Tuning an antibody against a DUF2508 protein

The antibody Fv covered a mostly helical surface of a DUF2508 domain-containing protein from Caloranaerobacter, where aromatic and aliphatic side chains lay among lysines and glutamates.

Target: MKTLLNVNNLLVNMKDKLIHHKSNEEEFFKALKMAHFEWKEAENYFQNVTDPDLIDFAIYNMEAAKTKYIYLLKEARKKGIKASV

Starting antibody: VH: DVQLQESGPSLVKPSQTLSLTCSVTGDSITSDVWSWIRKFPGNRLEYMGYVSANGDTGYNPSLKSRISITRDTSKNQYYLDLNSVTTEDTATYYCANLNEGYWGQGTLVTVSA VL: DIVLTQSPATLSVTPGNSVSLSCRASQSVEIWFHWYQQKSHESPRLLIKFIKTRASGIPSRFSGSGSGTDFTLSINSVETEDFGMYFCQQDYGLTSTFGGGTKLEIK

Folding the sequences together gives this model.
């Protein structure tokens, strides 16, 4: 009777997911906002960098921050975090 | 429960520096981005600037030559300094955490000779 | 600077009727667009975040819509406690900006 054991595991996972979804949603929005903010800071740094020895750092930092933000934005859409309307 | 409270003088003379304190309770100022916003007579809101979780600052370009935002993490406070004020700086000043939607009660500062 | 232009400046409505408030951004702000309410002698209160998501405790008669540069706040069946100022806000850039506000008043 693997189905009955799977149902018990499913119920535990659903309860766990419900609790984590609510907490994760709020924490996820905070992480998304921070990632977006960090990308914009890195972009501003790149636009104002004058030391030629720091240009490559500025580019890599900006691209890393942008990639993190885009990843979190895609995760928000996949999880439907904004779909509760 | 996060609370923000502005404190400082309610009257400042032209050409002086307006200095305000935001006291934060219920959260660490090193965990988020903290802002100053002001509301002019006539209900126009102006974003002034921020201090971030790691201590970086950014300012509204219209104020960048006059504004300074600093913090003291041991007191869990952050500060606004606005130099060379004029009567056009008369406004209600708010500290806020815009990410969470938390605002102080606001403090009216009048710039008058 | 990203300029937010709200219209109308004042909107008179009889309680029970529905209204729409408009905000236009001078460039795309993607999803980084929010609505605030401010009643007399109170601090601003977040109503809608990320274009259409109601903040905690906000009644379902408030809804947001739009995309990119054109945004609308709708209030279905206005109640007496809804009168006051409404501001749009963007935080797509490092420093935020607010719209000039719409005053919602009793007709």
């Amino acid at each position: 009777m693997k189905t009955l054991l799977n149902v018990n595991n499913l119920l535990v996972n659903m309860k766990d997911k419900l609790i984590h979804h609510k907490s994760n949603e709020e924490e996820f929005f905070k992480a998304l906002k921070m990632a977006h903010f960090e990308w914009k800071e890195a972009e501003n740094y790149f636009q104002n960098v004058t030391d030629p020895d720091l240009i490559d750092f500025a580019i890599y930092n900006m691209e890393a921050a942008k990639t993190k933000y885009i990843y979190l934005l895609k995760e928000a859409r996949k999880k439907g975090i904004k779909a509760s309307v | 429960d996060v609370q923000l409270q502005e404190s400082g003088p309610s009257l400042v003379k032209p050409s002086q520096t307006l200095s305000l304190t935001c006291s934060v309770t219920g959260d660490s100022i090193t965990s988020d981005v903290w802002s100053w916003i002001r509301k002019f007579p006539g209900n126009r809101l102006e974003y002034m600037g921020y201090v971030s979780a790691n201590g970086d600052t950014g300012y509204n370009p219209s104020l960048k030559s006059r504004i300074s935002i600093t913090r003291d993490t041991s007191k869990n406070q952050y500060y606004l300094d606005l130099n060379s004020v004029t009567t056009e700086d008369t406004a209600t000043y708010y500290c806020a955490n815009l990410n969470e939607g938390y605002w102080g009660q606001g403090t009216l500062v009048t710039v008058s000779a | 600077d990203i300029v937010l232009t709200q219209s109308p400046a004042t909107l008179s409505v009889t309680p029970g009727n529905s209204v729409s408030l408009s905000c236009r951004a001078s460039q795309s702000v993607e999803i980084w667009f929010h609505w605030y309410q401010q009643k007399s002698h109170e601090s601003p209160r977040l109503l809608i975040k990320f274009i259409k998501t109601r903040a905690s405790g906000i009644p379902s008669r408030f809804s947001g819509s739009g995309s990119g540069t054109d945004f609308t706040l709708s209030i279905n069946s206005v109640e007496t406690e809804d009168f006051g100022m409404y501001f749009c806000q963007q935080d797509y850039g490092l420093t935020s900006t607010f719209g000039g506000g719409t005053k919602l008043e009793i007709k």

Nothing here was made or assayed; all structures and binding effects were computed. Antibody residues are marked HC (heavy chain) or LC (light chain) and numbered sequentially along each chain; unmarked residues are the target's. Each step was built on, and compared with, the best design so far, called the baseline.

The first step made LC K52E and T53N in CDR-L2. LC Lys52 had no steady contact, and LC Thr53 only grazed Lys82. The predicted consequence was stronger binding, and both changes were kept. LC Glu52 packed against Lys82, while LC Asn53 hydrogen-bonded to its backbone. Replacing a positive charge near a lysine and adding a polar link could each have helped.

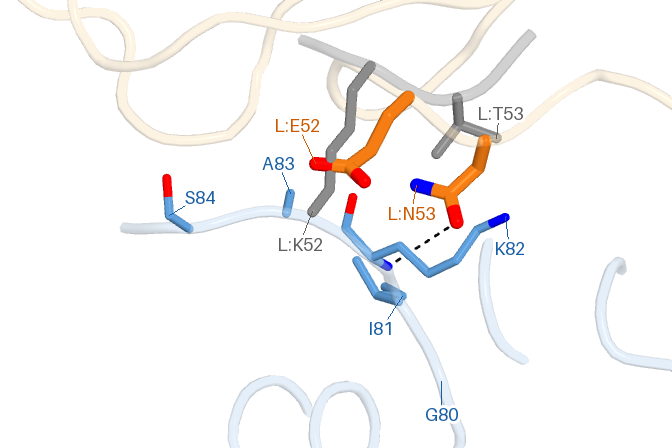
LC K52E and T53N beside Lys82, Ala83 and Ser84, with old side chains gray, new ones orange and target residues blue. In every panel, a dashed line is a polar contact in that particular model; the text goes by what most predictions agree on, which may be fewer bonds.

Next came HC S31Q and LC L94F. HC Ser31 had brushed Met34, while LC Leu94 had rested against Phe37, Lys40, Glu41 and Asn44. The modelled complex appeared far less stable than the baseline. No reliable pose emerged. A rigid ring may have fitted the leucine's site badly, though the glutamine could also have been responsible.

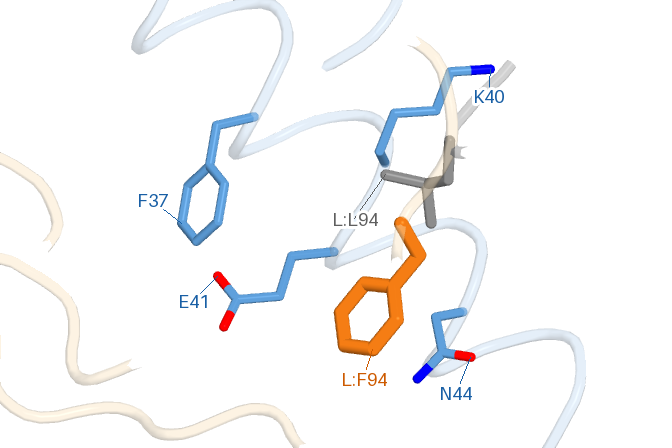
LC L94F with Phe37, Lys40, Glu41 and Asn44.

HC Y50F and LC Y92F removed hydroxyls from two tyrosines, the first lying against Phe37 and the second only just reaching His36 and Lys40. Per the model, the pair probably lowered affinity. The antibody could not be placed confidently, so it was unclear which hydroxyl mattered.

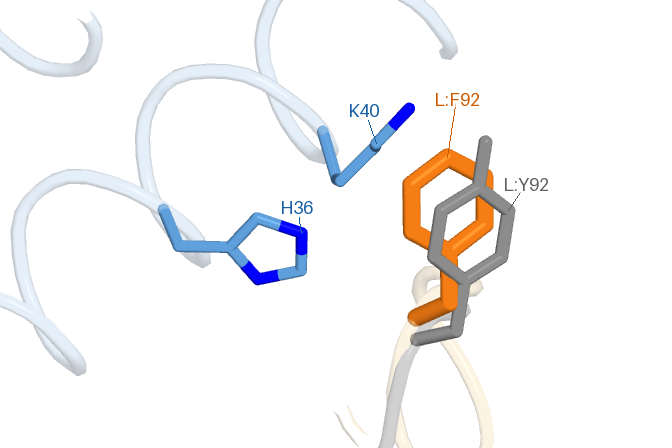
LC Y92F with His36 and Lys40.

HC Y50I was then combined with HC N99L. Besides the tyrosine on Phe37, this replaced an asparagine that packed on Lys33 and made a backbone hydrogen bond with it. The prediction suggested poorer binding. The pose was again uncertain, but losing an aromatic contact or putting a nonpolar group beside a lysine were plausible costs.

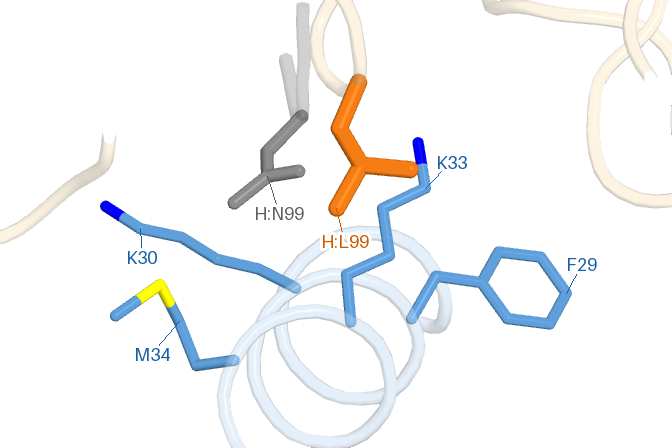
HC N99L, laid onto the earlier design's pose, with Phe29, Lys30, Lys33 and Met34.

LC W32F and Y92W changed two neighboring aromatics. LC Trp32 had touched Leu32, Lys33, His36 and Tyr69, hydrogen-bonding to the latter two, while LC Tyr92 had only skimmed His36 and Lys40. Binding was predicted to strengthen, and the pair joined the baseline. LC Phe32 still met His36 and Tyr69. LC Trp92 spread across His36, Trp39 and Lys40, with a backbone hydrogen bond to His36, and LC Asp91 gained a salt bridge to Lys33. The smaller ring may have made room for the larger.

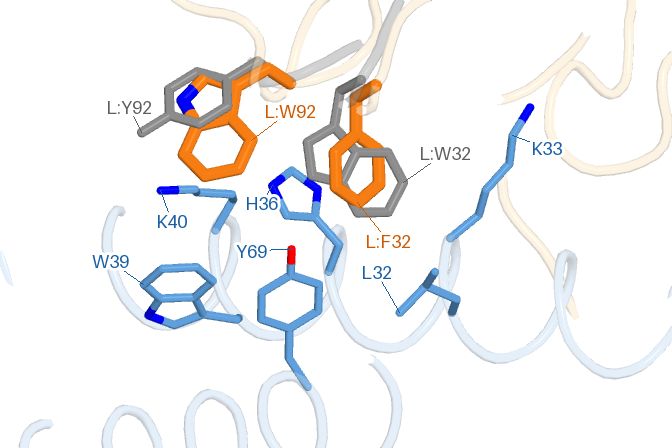
LC W32F and Y92W with Leu32, Lys33, His36, Trp39, Lys40 and Tyr69.

The following step made LC E52Y and L94Y. In the baseline, the glutamate packed on Lys82 and hydrogen-bonded to the Ala83 backbone, and the leucine lay among Phe37, Lys40, Glu41 and Asn44. The computed complex appeared less stable. LC Tyr52 touched only Ala83. LC Tyr94 hydrogen-bonded to Asn44 but left Phe37 and Lys40, so new polar contacts apparently did not repay the lost packing.

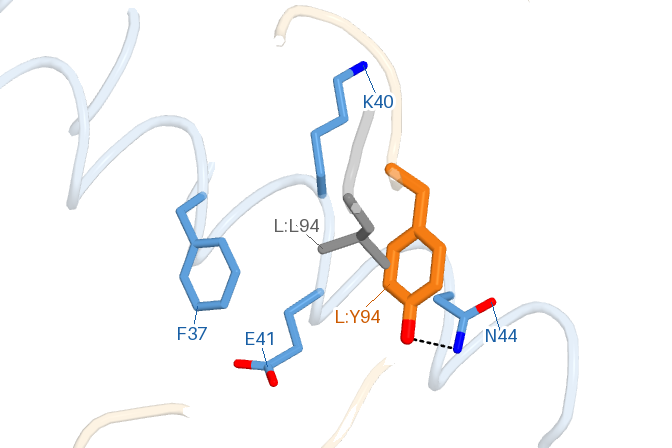
LC L94Y with Phe37, Lys40, Glu41 and Asn44.

LC F50W and D91N altered a ring lying on Phe29, Leu32 and Lys33, and the aspartate paired with Lys33. According to the model, affinity probably fell. LC Trp50 missed Leu32, and neutral LC Asn91 contacted Lys33 without a salt bridge. HC Leu98 and HC Asn99 also lost hold of Lys33, suggesting that the arrangement around this lysine was easily disturbed.

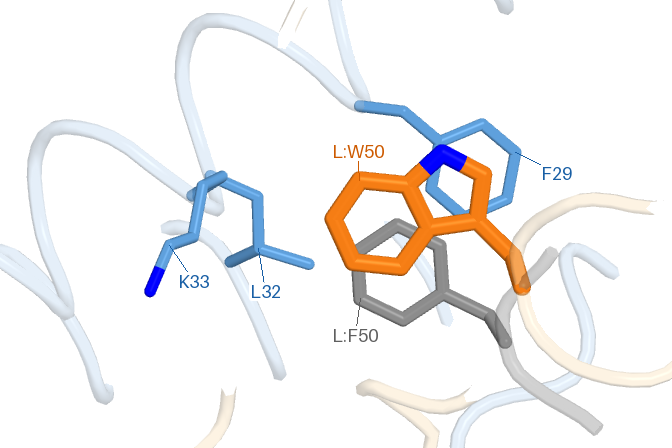
LC F50W with Phe29, Leu32 and Lys33.

HC D32S and Y50G shortened an aspartate then touching Met34 and removed the ring against Phe37. The calculation pointed to much poorer binding. It gave no dependable pose. Glycine would leave Phe37 less covered, and serine would remove a negative charge near Lys30; either might have contributed.

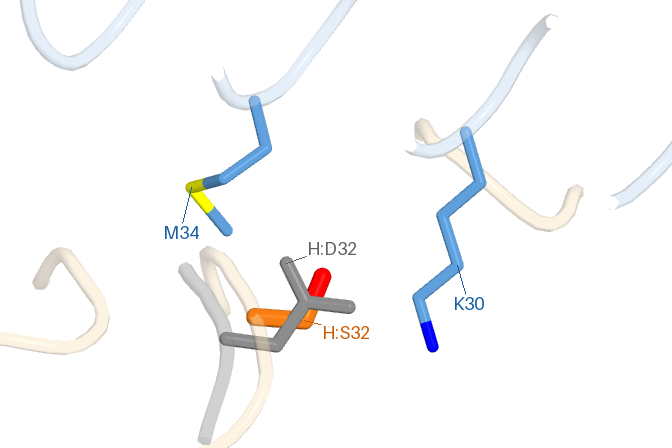
HC D32S, laid onto the earlier design's pose, with Lys30 and Met34.

HC D56N changed a CDR-H2 aspartate that sat close to Glu41, another negative charge. The expected consequence was tighter binding, and this design became the baseline. HC Asn56 hydrogen-bonded to Glu41. Asparagine is nearly the same shape as aspartate but is neutral and can donate hydrogen bonds, so it probably turned repulsion into attraction.

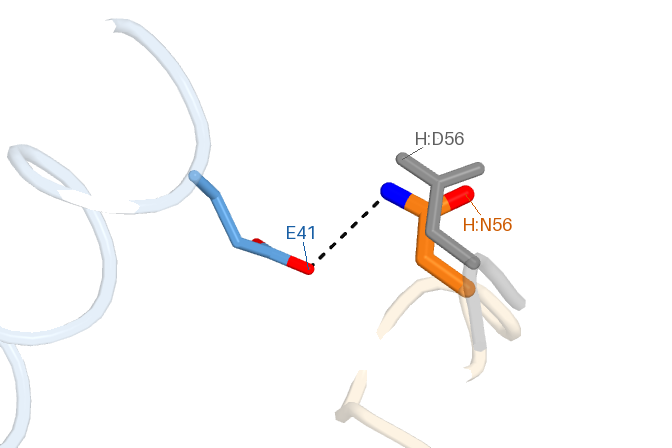
HC D56N with Glu41.

LC I31S replaced a CDR-L1 isoleucine that packed against Ala83 and Ser84. Carrying it, the complex was modelled as less stable. The serine hydrogen-bonded to the Ser84 backbone but lost Ala83, while LC Phe50 slipped off Leu32 and LC Glu52 off Lys82. Nonpolar bulk here seemed to support the neighboring contacts too.

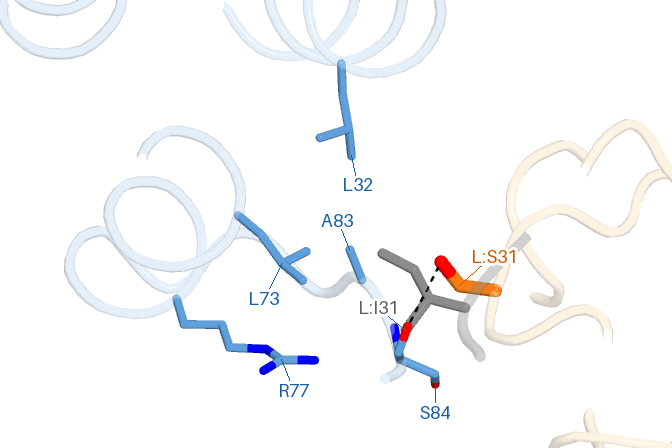
LC I31S with Leu32, Leu73, Arg77, Ala83 and Ser84.

LC F32W and F50W enlarged two rings, the first touching Lys33, His36 and Tyr69, the second Phe29, Leu32 and Lys33. The model indicated a likely drop in affinity. Both tryptophans kept those partners, and LC Trp32 added Leu32 and a hydrogen bond to Tyr69. However, HC Glu100 lost its salt bridge to Lys30, and LC Lys49 left Phe29. The extra bulk may have displaced other parts of the antibody.

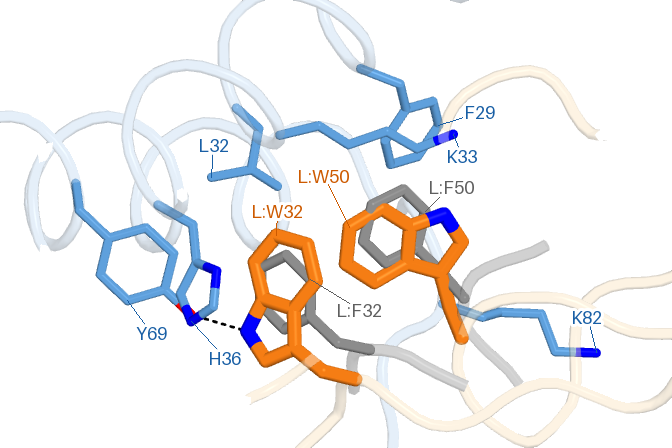
LC F32W and F50W with Phe29, Leu32, Lys33, His36 and Tyr69.

HC V33E and LC W92D put acids in place of the valine against Met34 and Phe37 and the tryptophan across His36, Trp39 and Lys40. Binding was predicted to be far poorer. No convincing pose was found. Both changes brought charge onto largely nonpolar patches, where shedding water would probably be costly.

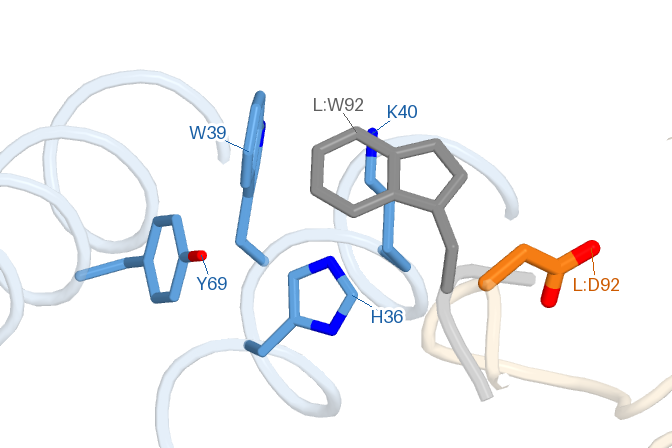
LC W92D with His36, Trp39, Lys40 and Tyr69.

HC V33I and LC L94V added a carbon beside Met34 and Phe37 and removed one from the leucine spanning Phe37, Lys40, Glu41 and Asn44. The computed consequence was weaker binding. HC Ile33 found no new partners, and LC Val94 fell short of Asn44. Glu41 also exchanged its hydrogen bond with HC Asn56 for one with HC Tyr50, so a small shift in fit may have been involved.

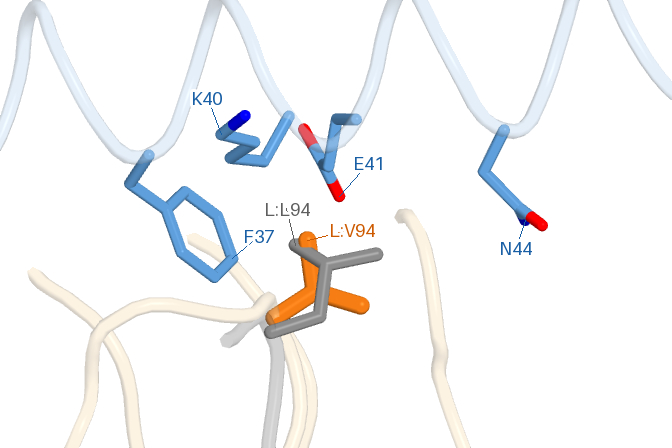
LC L94V with Phe37, Lys40, Glu41 and Asn44.

LC W92Y and G93D replaced the tryptophan on His36, Trp39 and Lys40 and an adjacent glycine with no steady contact. The predicted complex looked less stable than the baseline. The tyrosine hydrogen-bonded to Lys40 but lost Trp39 and the backbone bond with His36, while the aspartate found no lasting partner. Reduced aromatic coverage was a likely cause, although losing glycine could also have strained the loop.

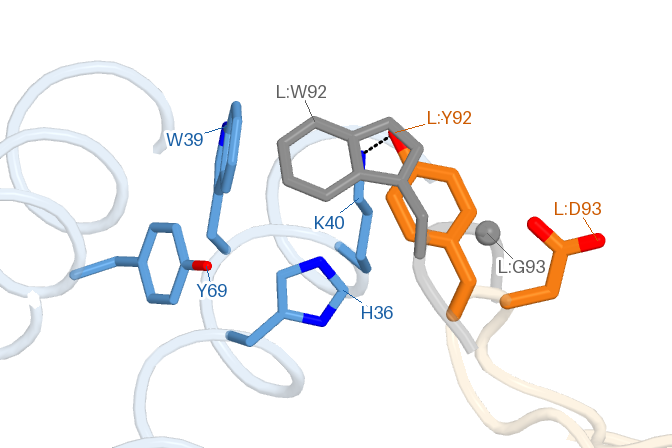
LC W92Y and G93D with His36, Trp39, Lys40 and Tyr69.

HC Y50L changed only the tyrosine against Phe37. Per the model, it probably reduced affinity. Leucine still touched Phe37, but contacts with Phe29, Lys30 and Lys33 disappeared elsewhere, including the salt bridge from HC Asp32 to Lys30. The tyrosine may have helped set the antibody's overall position, something the local contact alone did not explain.

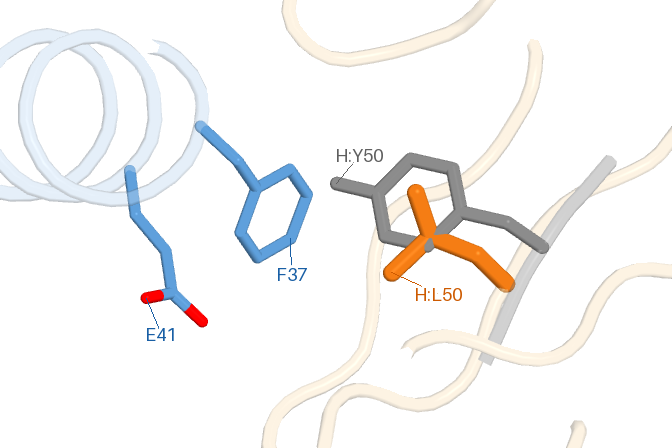
HC Y50L with Phe37 and Glu41.

LC L94I moved the branch point of the side chain lying among Phe37, Lys40, Glu41 and Asn44. The prediction suggested weaker binding. Like valine, isoleucine missed Asn44, although HC Asp32 gained contact with Met34. Leucine's shape seemed to matter, since it alone among the residues tried was seen to reach all four partners.

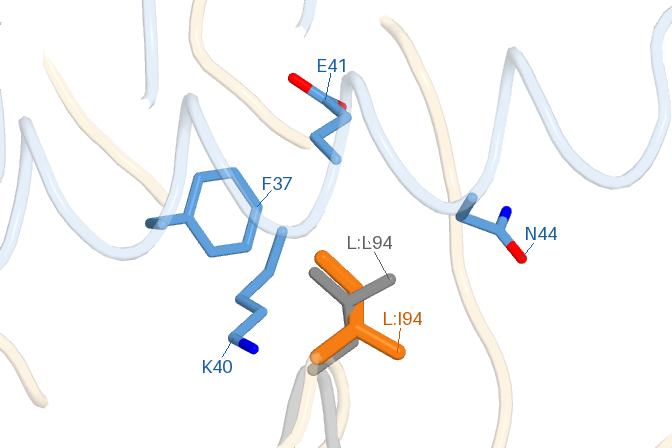
LC L94I with Phe37, Lys40, Glu41 and Asn44.

The best design overall carried HC D56N with LC W32F, K52E, T53N and Y92W. It was predicted to bind far better than the starting antibody, though its interface was modelled with only moderate confidence.

Final antibody: VH: DVQLQESGPSLVKPSQTLSLTCSVTGDSITSDVWSWIRKFPGNRLEYMGYVSANGNTGYNPSLKSRISITRDTSKNQYYLDLNSVTTEDTATYYCANLNEGYWGQGTLVTVSA VL: DIVLTQSPATLSVTPGNSVSLSCRASQSVEIFFHWYQQKSHESPRLLIKFIENRASGIPSRFSGSGSGTDFTLSINSVETEDFGMYFCQQDWGLTSTFGGGTKLEIK

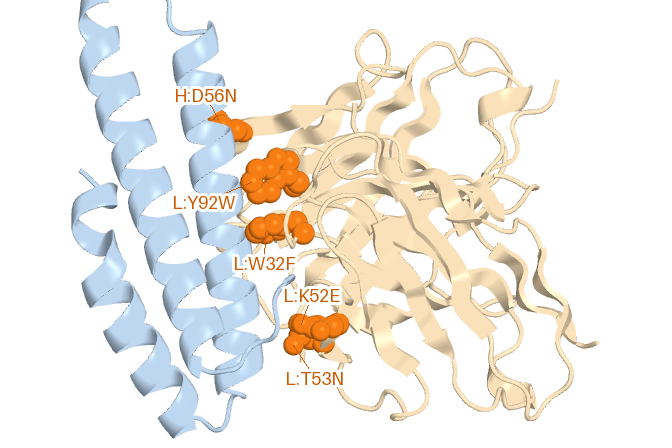
The whole final complex, with the target pale blue, the antibody pale orange and side chains that differ from the start as orange spheres.

Taken together, the predictions favored closely fitted nonpolar side chains along the target's helical face: HC Val33, HC Tyr50 and LC Leu94 around Phe37, LC Phe50 over Phe29 and Leu32, and LC Phe32 with LC Trp92 around His36, Trp39 and Tyr69. They favored acids facing the lysines, with HC Asp32 and HC Glu100 at Lys30 and LC Asp91 at Lys33, but a neutral donor, HC Asn56, facing Glu41. The loop from Lys82 to Ser84 suited nonpolar LC Ile31 alongside backbone hydrogen bonds from LC Glu52 and LC Asn53.

Several of these preferences rested on paired changes, so individual contributions stayed uncertain. Overall, the predictions argued against like charges close together, acids on nonpolar patches, tryptophan at LC 50, the tested substitutes for HC Tyr50 and LC Leu94, and giving up good packing for a single hydrogen bond.